The site on this Rap1a/Tai family immunity protein from Bradyrhizobium poses a problem of mixed chemistry. A helix presents small, largely nonpolar side chains, and around them lie aromatic rings, exposed loop backbone and polar groups. A binder has to cover the greasy surface without stranding those polar groups, and here an 80-residue minibinder approaches it with two helices. All structures and binding effects described here are computed, and only experiments could confirm them.

The target sequence is: MLAHWGPAHAWNSASNLSGYCSTLIEELDKGVAPLSYRSVVCVTYFQGVGDALTKQAGANPASRCMADRYLNLDDLRHPRIFQEYLAKHPGRLDDVASDVIRDALEEACRQ

The starting binder is: SEEEEEEVMEEVRRRFLRAGARLRRMKRDGENWEEAFDEILEEALEDGLELVEEEGKLSPAIARVMYRLHRHHLRKPLAA

Computed backbone of the complex, before any changes:
């Protein structure tokens, strides 16, 4: 059962994950501990993606940036980066969430 | 199912929130919450993990994420 919540779990669309992450962001903005089911799912998914990116990191500066920017509890900006990306690319809502997250982080890391 | 996972998470969440409330009362009352912080939160985690193991509907990894999130967001206000 090691990969039950991992980023390789293809059943999660970007739209579904964005909905979970909206709850996380709302709770953070209100100063509420983000312990609701939807908030925890969002964090768990991003942690899995971050773990995968760290495992795949090489000498490429963009790859290192994406790995270094995986979910940090002091800076929960990765879900916001993901949602900002989706707002600019509404055609990606039905795509696999992990693919969209990777593209969103790549875009953020090119800046 | 998602509904079953959510129900177990709510029970784990209640345990964590009770631990946080205990720490906040200690701070309000001038007690040494800093010395008790890890012990009280780890006790709540152990209780939550036991519940997760008994129910079998939620991954222990999820309960540990909940612990990290709660611990992080509790400590800042307490230290302020």
């Amino acid at each position: 059962m090691l990969a039950h919540w991992g980023p390789a779990h293809a059943w999660n669309s970007a739209s579904n994950l964005s909905g979970y992450c909206s709850t996380l962001i709302e709770e953070l903005d209100k100063g509420v501990a983000p312990l609701s089911y939807r908030s925890v799912v969002c964090v768990t998914y991003f942690q899995g993606v971050g773990d995968a990116l760290t495992k795949q990191a090489g000498a490429n500066p963009a790859s290192r940036c994406m790995a270094d920017r995986y979910l940090n509890l002091d800076d929960l900006r990765h879900p916001r980066i993901f949602q900002e990306y989706l707002a600019k690319h509404p055609g990606r809502l039905d795509d696999v969430a992990s693919d969209v997250i990777r593209d969103a982080l790549e875009e953020a890391c090119r800046q | 199912s998602e509904e079953e996972e959510e129900e177990v998470m709510e029970e784990v969440r209640r345990r964590f929130l009770r631990a946080g409330a205990r720490l906040r009362r200690m701070k309000r009352d001038g007690e040494n919450w800093e010395e008790a912080f890890d012990e009280i939160l780890e006790e709540a985690l152990e209780d939550g993990l036991e519940l997760v193991e008994e129910e079998g509907k939620l991954s222990p990894a999820i309960a540990r994420v909940m612990y990290r999130l709660h611990r992080h967001h509790l400590r800042k206000p307490l230290a302020a």

In the starting model, the binder's first helix runs past the target's Tyr37, Val40 and Leu35. Its third helix lies across the target's Val40, Val43 and Thr44 and reaches the loops bearing Pro34 and Asp74. Each candidate makes one swap in the parent sequence, meaning the best design so far, and is judged against it.

The first candidate puts serine in place of Ala79, which sits near the binder's C-terminus and has no stable contact with the target. The swap is predicted to be harmless, and the parent stays. Serine makes no contact either, so its hydroxyl presumably just faces solvent.

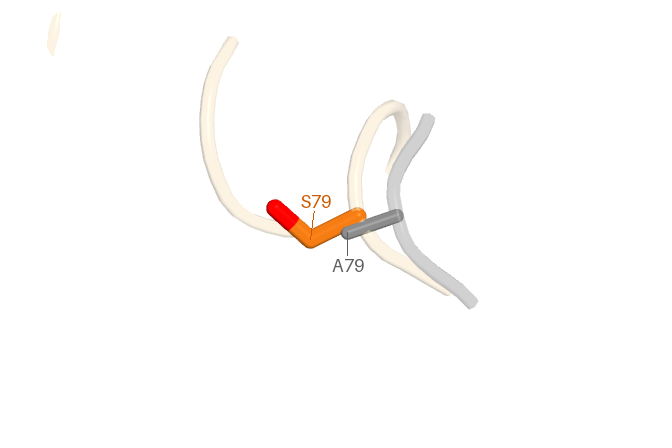
Serine in place of binder Ala79, with the old side chain gray and the new one orange; target residues, blue in the close-ups, are too distant to appear here. In every panel, a dashed line is a polar contact in that particular model; the description keeps to bonds found in a majority of the models.

Next comes aspartate in place of Glu6, a first-helix residue that rests against the target's Tyr37. This is predicted to be damaging. Asp6 fails to hold the ring, and the binder's Glu2 loses it too. Since the charge is unchanged, the likely cause is the missing methylene, which gives glutamate both reach and some nonpolar surface.

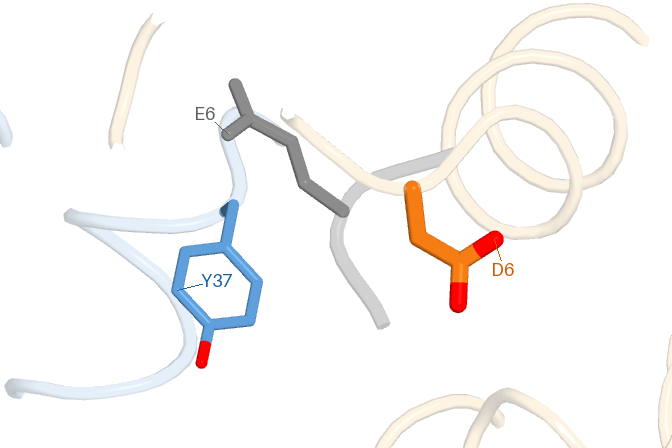
Aspartate in place of binder Glu6, shown with target Tyr37.

On the third helix, phenylalanine goes in place of His70, which leans on the target's Leu35. The prediction is that the swap is tolerated, without gain. Phe70 keeps that contact, while the binder's Leu69 loses the target's Leu73. A greasier ring apparently adds little here.

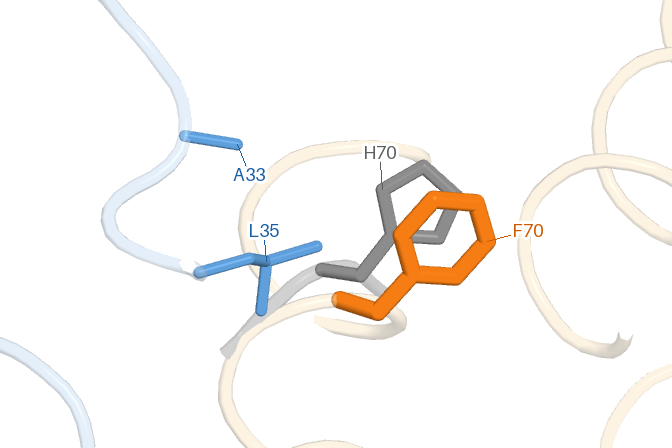
Phenylalanine in place of binder His70, shown with target Ala33 and Leu35.

Lysine in place of Arg68 alters a third-helix residue that hydrogen-bonds to the target's Gln47. The effect is predicted to be neutral. Lys68 only grazes Gln47, and the bond from the binder's His72 to the target's Asp74 also goes, suggesting that this parent depends little on either bond.

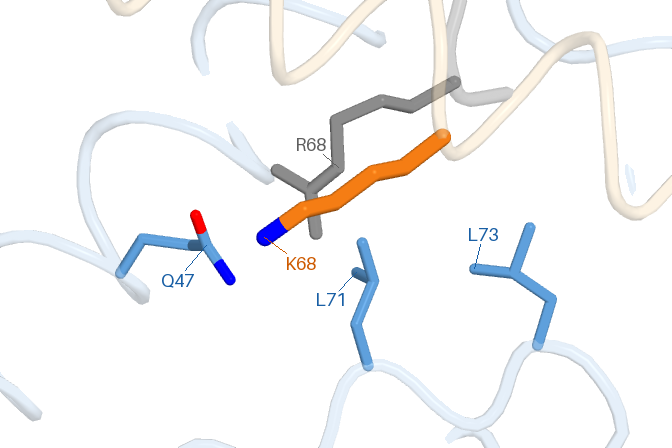
Lysine in place of binder Arg68, shown with target Gln47, Leu71 and Leu73.

Another candidate has isoleucine in place of Leu17, a first-helix residue that just brushes the target's Leu35. It is predicted to be harmful. Ile17 has no lasting target contact, but so faint a loss hardly explains the result. Branching close to the backbone might disturb the binder's own packing.

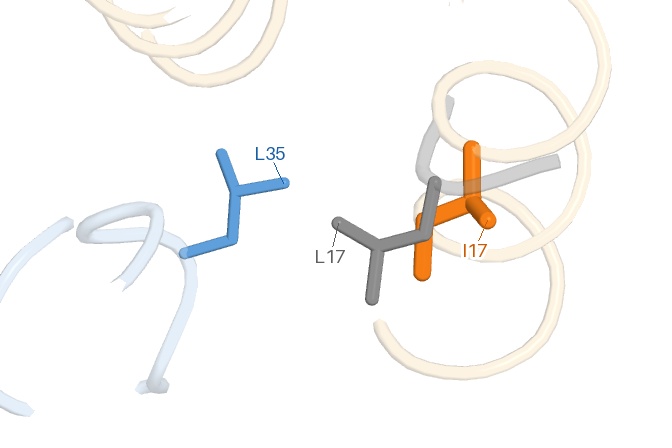
Isoleucine in place of binder Leu17, shown with target Leu35.

Toward the end of the third helix, isoleucine in place of Lys76 removes a charge in marginal contact with the target's Asp74. The change is predicted to be tolerated. Ile76 stays off the target, and the binder's Ile62 and Leu69 shed some packing. The lysine was probably too loosely engaged to matter.

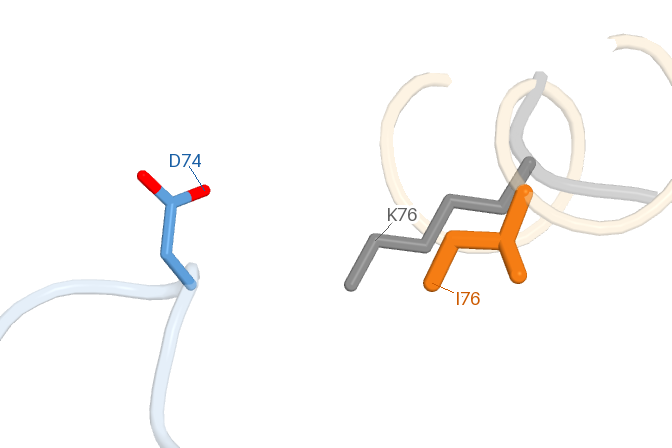
Isoleucine in place of binder Lys76, shown with target Asp74.

Glycine in place of Glu2 strips away a side chain lying against the target's Tyr37. This too is predicted to be harmless, so the starting design remains the parent. Gly2 makes no contact, while the binder's Arg68 gains a hydrogen bond to the backbone of the target's Leu71. Helix ends often fray, which may make this ring contact cheaper to lose than that of Glu6.

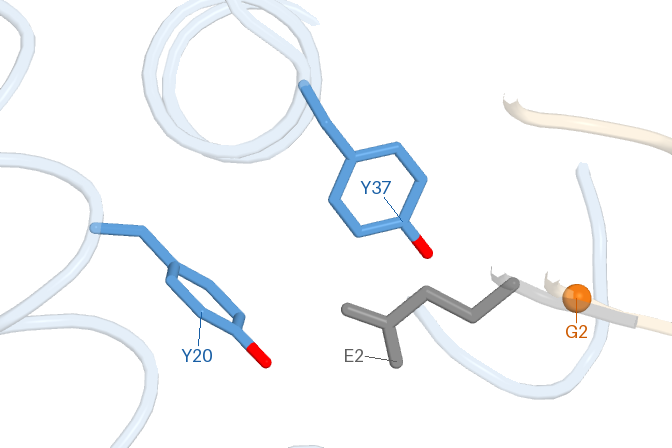
Glycine in place of binder Glu2, shown with target Tyr20 and Tyr37.

Further along the first helix, lysine goes in place of Arg13, which lies against the target's Leu35. The swap is predicted to be advantageous, and this candidate becomes the parent sequence. Lys13 keeps the leucine contact, and the binder's Arg68 loses its bond to the target's Gln47. The contacts do not explain the gain, though a slimmer tip may fit beside the loop more easily than a broad guanidinium.

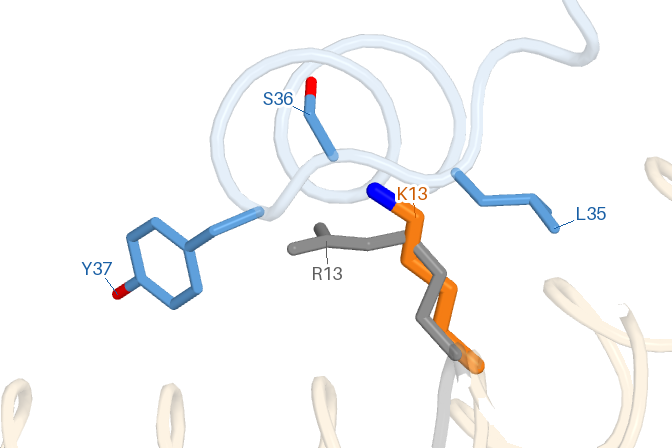
Lysine in place of binder Arg13, shown with target Leu35, Ser36 and Tyr37.

At the same position, valine in place of Lys13 changes what meets the target's Leu35. The predicted effect is damaging, and lysine stays. Val13 still touches the leucine, and the binder's Leu69 gains contact with the target's Val40, so lost packing is not the evident cause. Valine's beta branch is poorly suited to a helix and may be the liability.

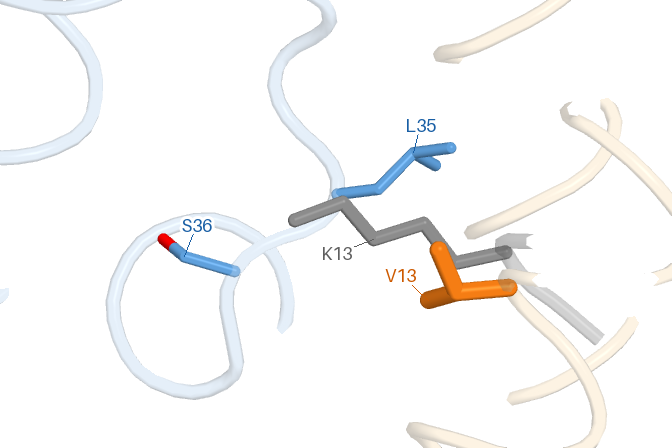
Valine in place of binder Lys13, shown with target Leu35 and Ser36.

The following candidate carries asparagine in place of His72, a third-helix residue that touches the target's Leu73 and Asp74 and hydrogen-bonds to the latter. This is predicted to be helpful, and the swap joins Lys13 in the parent. Asn72 keeps its hold on Asp74 and adds a hydrogen bond to the backbone of Leu73. A compact amide, able to both donate and accept, plausibly matches this polar loop better than an imidazole.

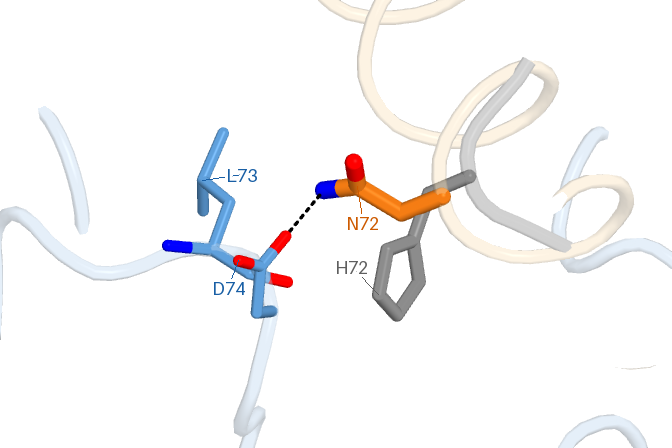
Asparagine in place of binder His72, shown with target Leu73 and Asp74.

Phenylalanine in place of Met9 changes the first-helix residue that sits against the target's Tyr37 and Val40. The swap is predicted to be advantageous and is carried forward. Phe9 retains both and also covers the target's Ser36. Nearby, the binder's Glu5 gains packing and a hydrogen bond with Tyr37, and Lys13 bonds to the backbone of the target's Leu35, although the third helix gives up some loop contacts. A flat, rigid ring probably fills this spot better than flexible methionine and helps seat its helix.

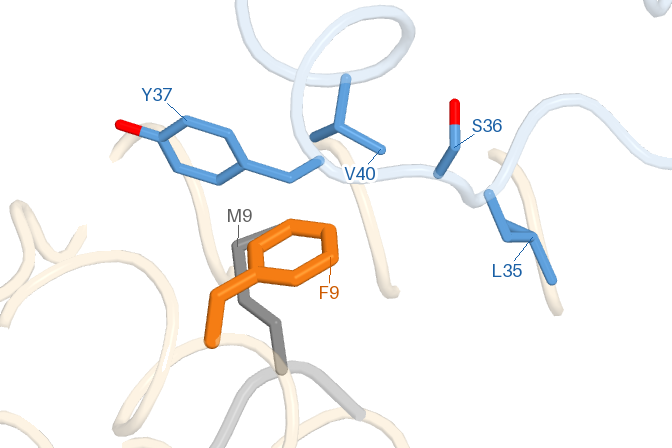
Phenylalanine in place of binder Met9, shown with target Leu35, Ser36, Tyr37 and Val40.

In this parent, the binder's Arg68 again bonds to the target's Gln47 and also touches its Leu73. Glutamine in place of Arg68 is predicted to be tolerated, with no advantage. Gln68 keeps only the Leu73 contact. Taken with the lysine result, this suggests that neither the bond nor the positive charge is essential.

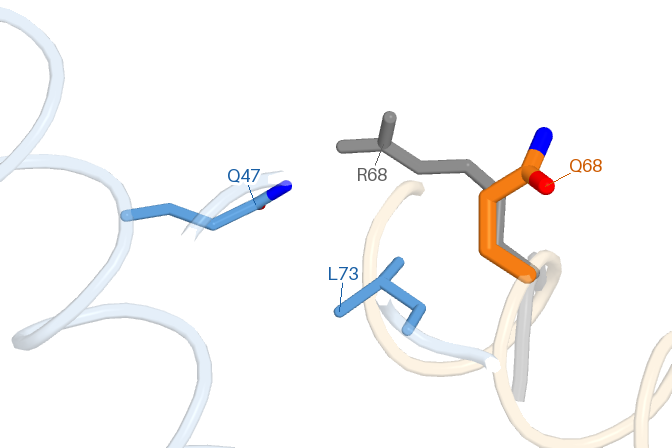
Glutamine in place of binder Arg68, shown with target Gln47 and Leu73.

Aspartate in place of His70 brings an acid to the position touching the target's Leu35. The prediction is again for a harmless change. Asp70 maintains the contact, and the binder's Asn72 recovers a backbone bond to the target's Leu73 that had lapsed in the parent. A position that accepts both phenylalanine and aspartate is probably partly exposed.

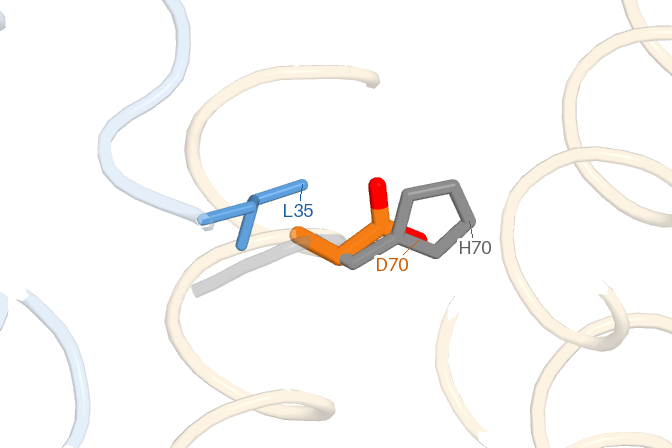
Aspartate in place of binder His70, shown with target Leu35.

Isoleucine in place of Leu17 now returns in the updated parent, where the leucine still only skims the target's Leu35. This time it is predicted to be tolerated, though it is not adopted. Ile17 again loses touch, but the binder's His73 picks up Leu35, which may compensate. The earlier penalty seems to depend on the surrounding sequence.

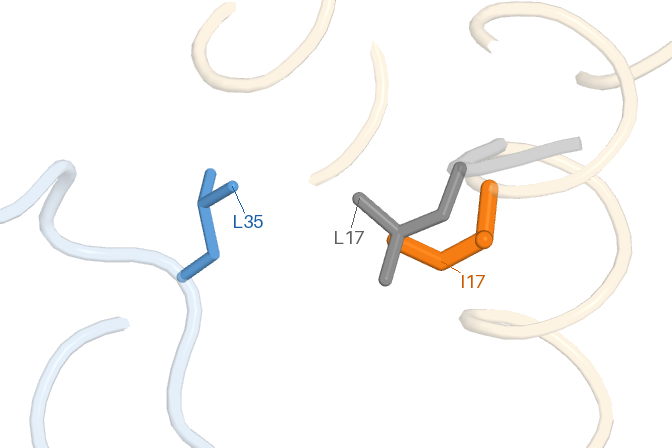
Isoleucine in place of binder Leu17 in the updated parent, shown with target Leu35.

Tyrosine in place of Val65 enlarges a third-helix residue nestled against the target's Val40, Val43 and Thr44. It is predicted to be severely damaging. Tyr65 keeps those partners and extends to the target's Gln47 and Leu73, and the binder's Leu69 gains the target's Leu35. However, the binder's Met66 comes off Val40 and Leu69 comes off Val43. The ring probably props the helices apart, so its wider reach costs its neighbors their close fit.

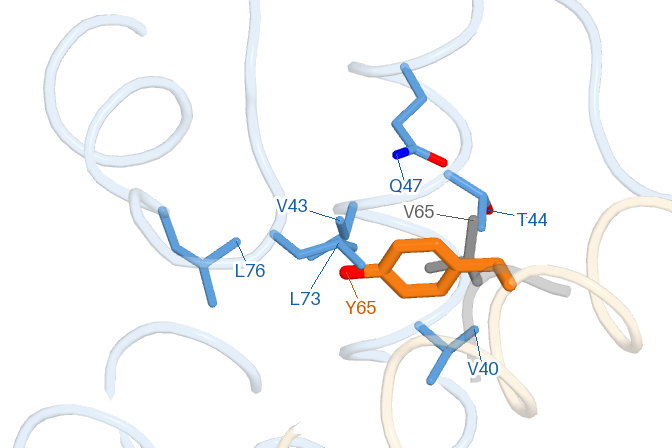
Tyrosine in place of binder Val65, shown with target Val40, Val43, Thr44, Gln47, Leu73 and Leu76.

Alanine in place of Lys13 removes a side chain that both touches the target's Leu35 and bonds to its backbone. The swap is predicted to be harmless, and the parent is unchanged. Ala13 has no persistent contact, while the binder's His73 takes up Leu35. Length and charge therefore appear dispensable in this parent. Alanine favors helices, which fits the idea that valine's trouble was its branching.

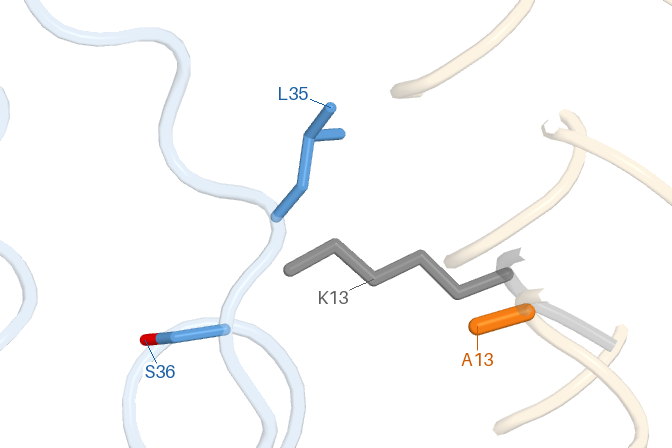
Alanine in place of binder Lys13, shown with target Leu35 and Ser36.

Aspartate in place of Glu6 is also revisited, with the glutamate still lying on the target's Tyr37. Once more it is predicted to be harmful. Asp6 loses the ring and the binder shifts on the target. The binder's Glu2 loses the target's Tyr20 and Tyr37, and Glu5 loses its bond to Tyr37, while the third helix gains some packing. The same outcome in different parents suggests that glutamate's reach helps position the first helix.

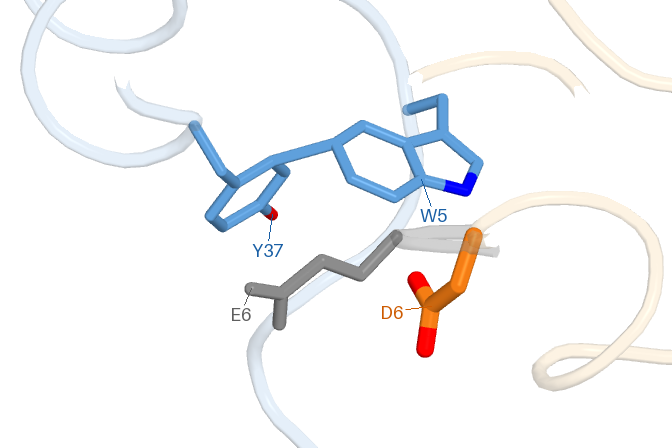
Aspartate in place of binder Glu6 in the updated parent, shown with target Trp5 and Tyr37.

Next door, leucine goes in place of Glu5, which lies against the target's His9 and Tyr37 and hydrogen-bonds to both. This swap is predicted to be damaging. Leu5 touches the target's Pro7 instead, and the binder's Glu2 slips off Tyr37. A hydrocarbon side chain cannot replace those bonds, and the new nonpolar contact seems a poor exchange.

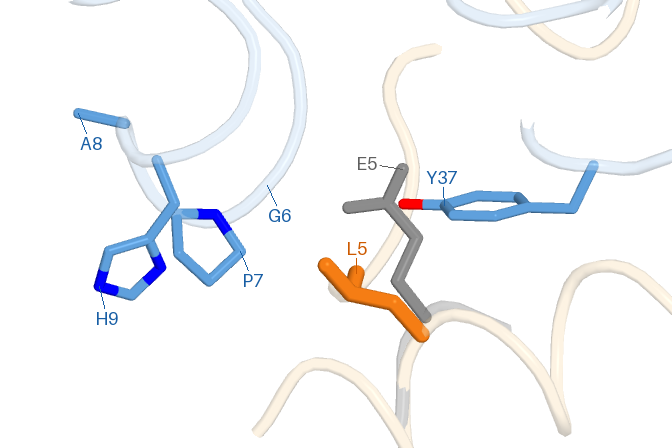
Leucine in place of binder Glu5, shown with target Gly6, Pro7, Ala8, His9 and Tyr37.

The best design overall carries Phe9, Lys13 and Asn72. It is predicted to be a large improvement on the start, and its interface is modelled with confidence.

Its sequence is: SEEEEEEVFEEVKRRFLRAGARLRRMKRDGENWEEAFDEILEEALEDGLELVEEEGKLSPAIARVMYRLHRNHLRKPLAA

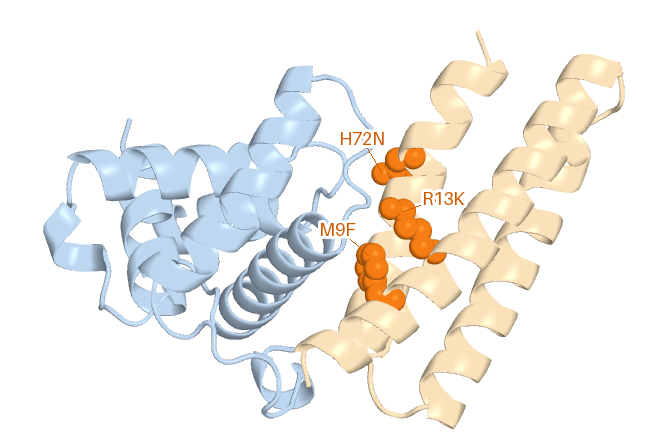
The final complex, with the target pale blue, the binder pale orange and the side chains that differ from the start as orange spheres.

For this target, the predictions favor a first helix built around its Tyr37. That means an aromatic ring at binder position 9 to cover the target's Ser36, Tyr37 and Val40, a glutamate at 5 to bond with its His9 and Tyr37, and a full-length glutamate at 6 to lie against the tyrosine. Beside the target's Leu35, binder position 13 does well with lysine and accepts alanine.

On the third helix, the predictions favor a small nonpolar side chain at 65 against the target's Val40, Val43 and Thr44, and a compact amide at 72 facing its Asp74. The binder's Ile62, Met66, Leu69 and His73 complete the modelled contact surface, though none is tested by a swap. Binder positions 2, 68, 70, 76 and 79 accept the changes tried, while isoleucine at 17 is neutral at best. The changes to avoid are a shorter acid at 6, a hydrocarbon at 5, beta branching at 13 and, above all, a bulky ring at 65.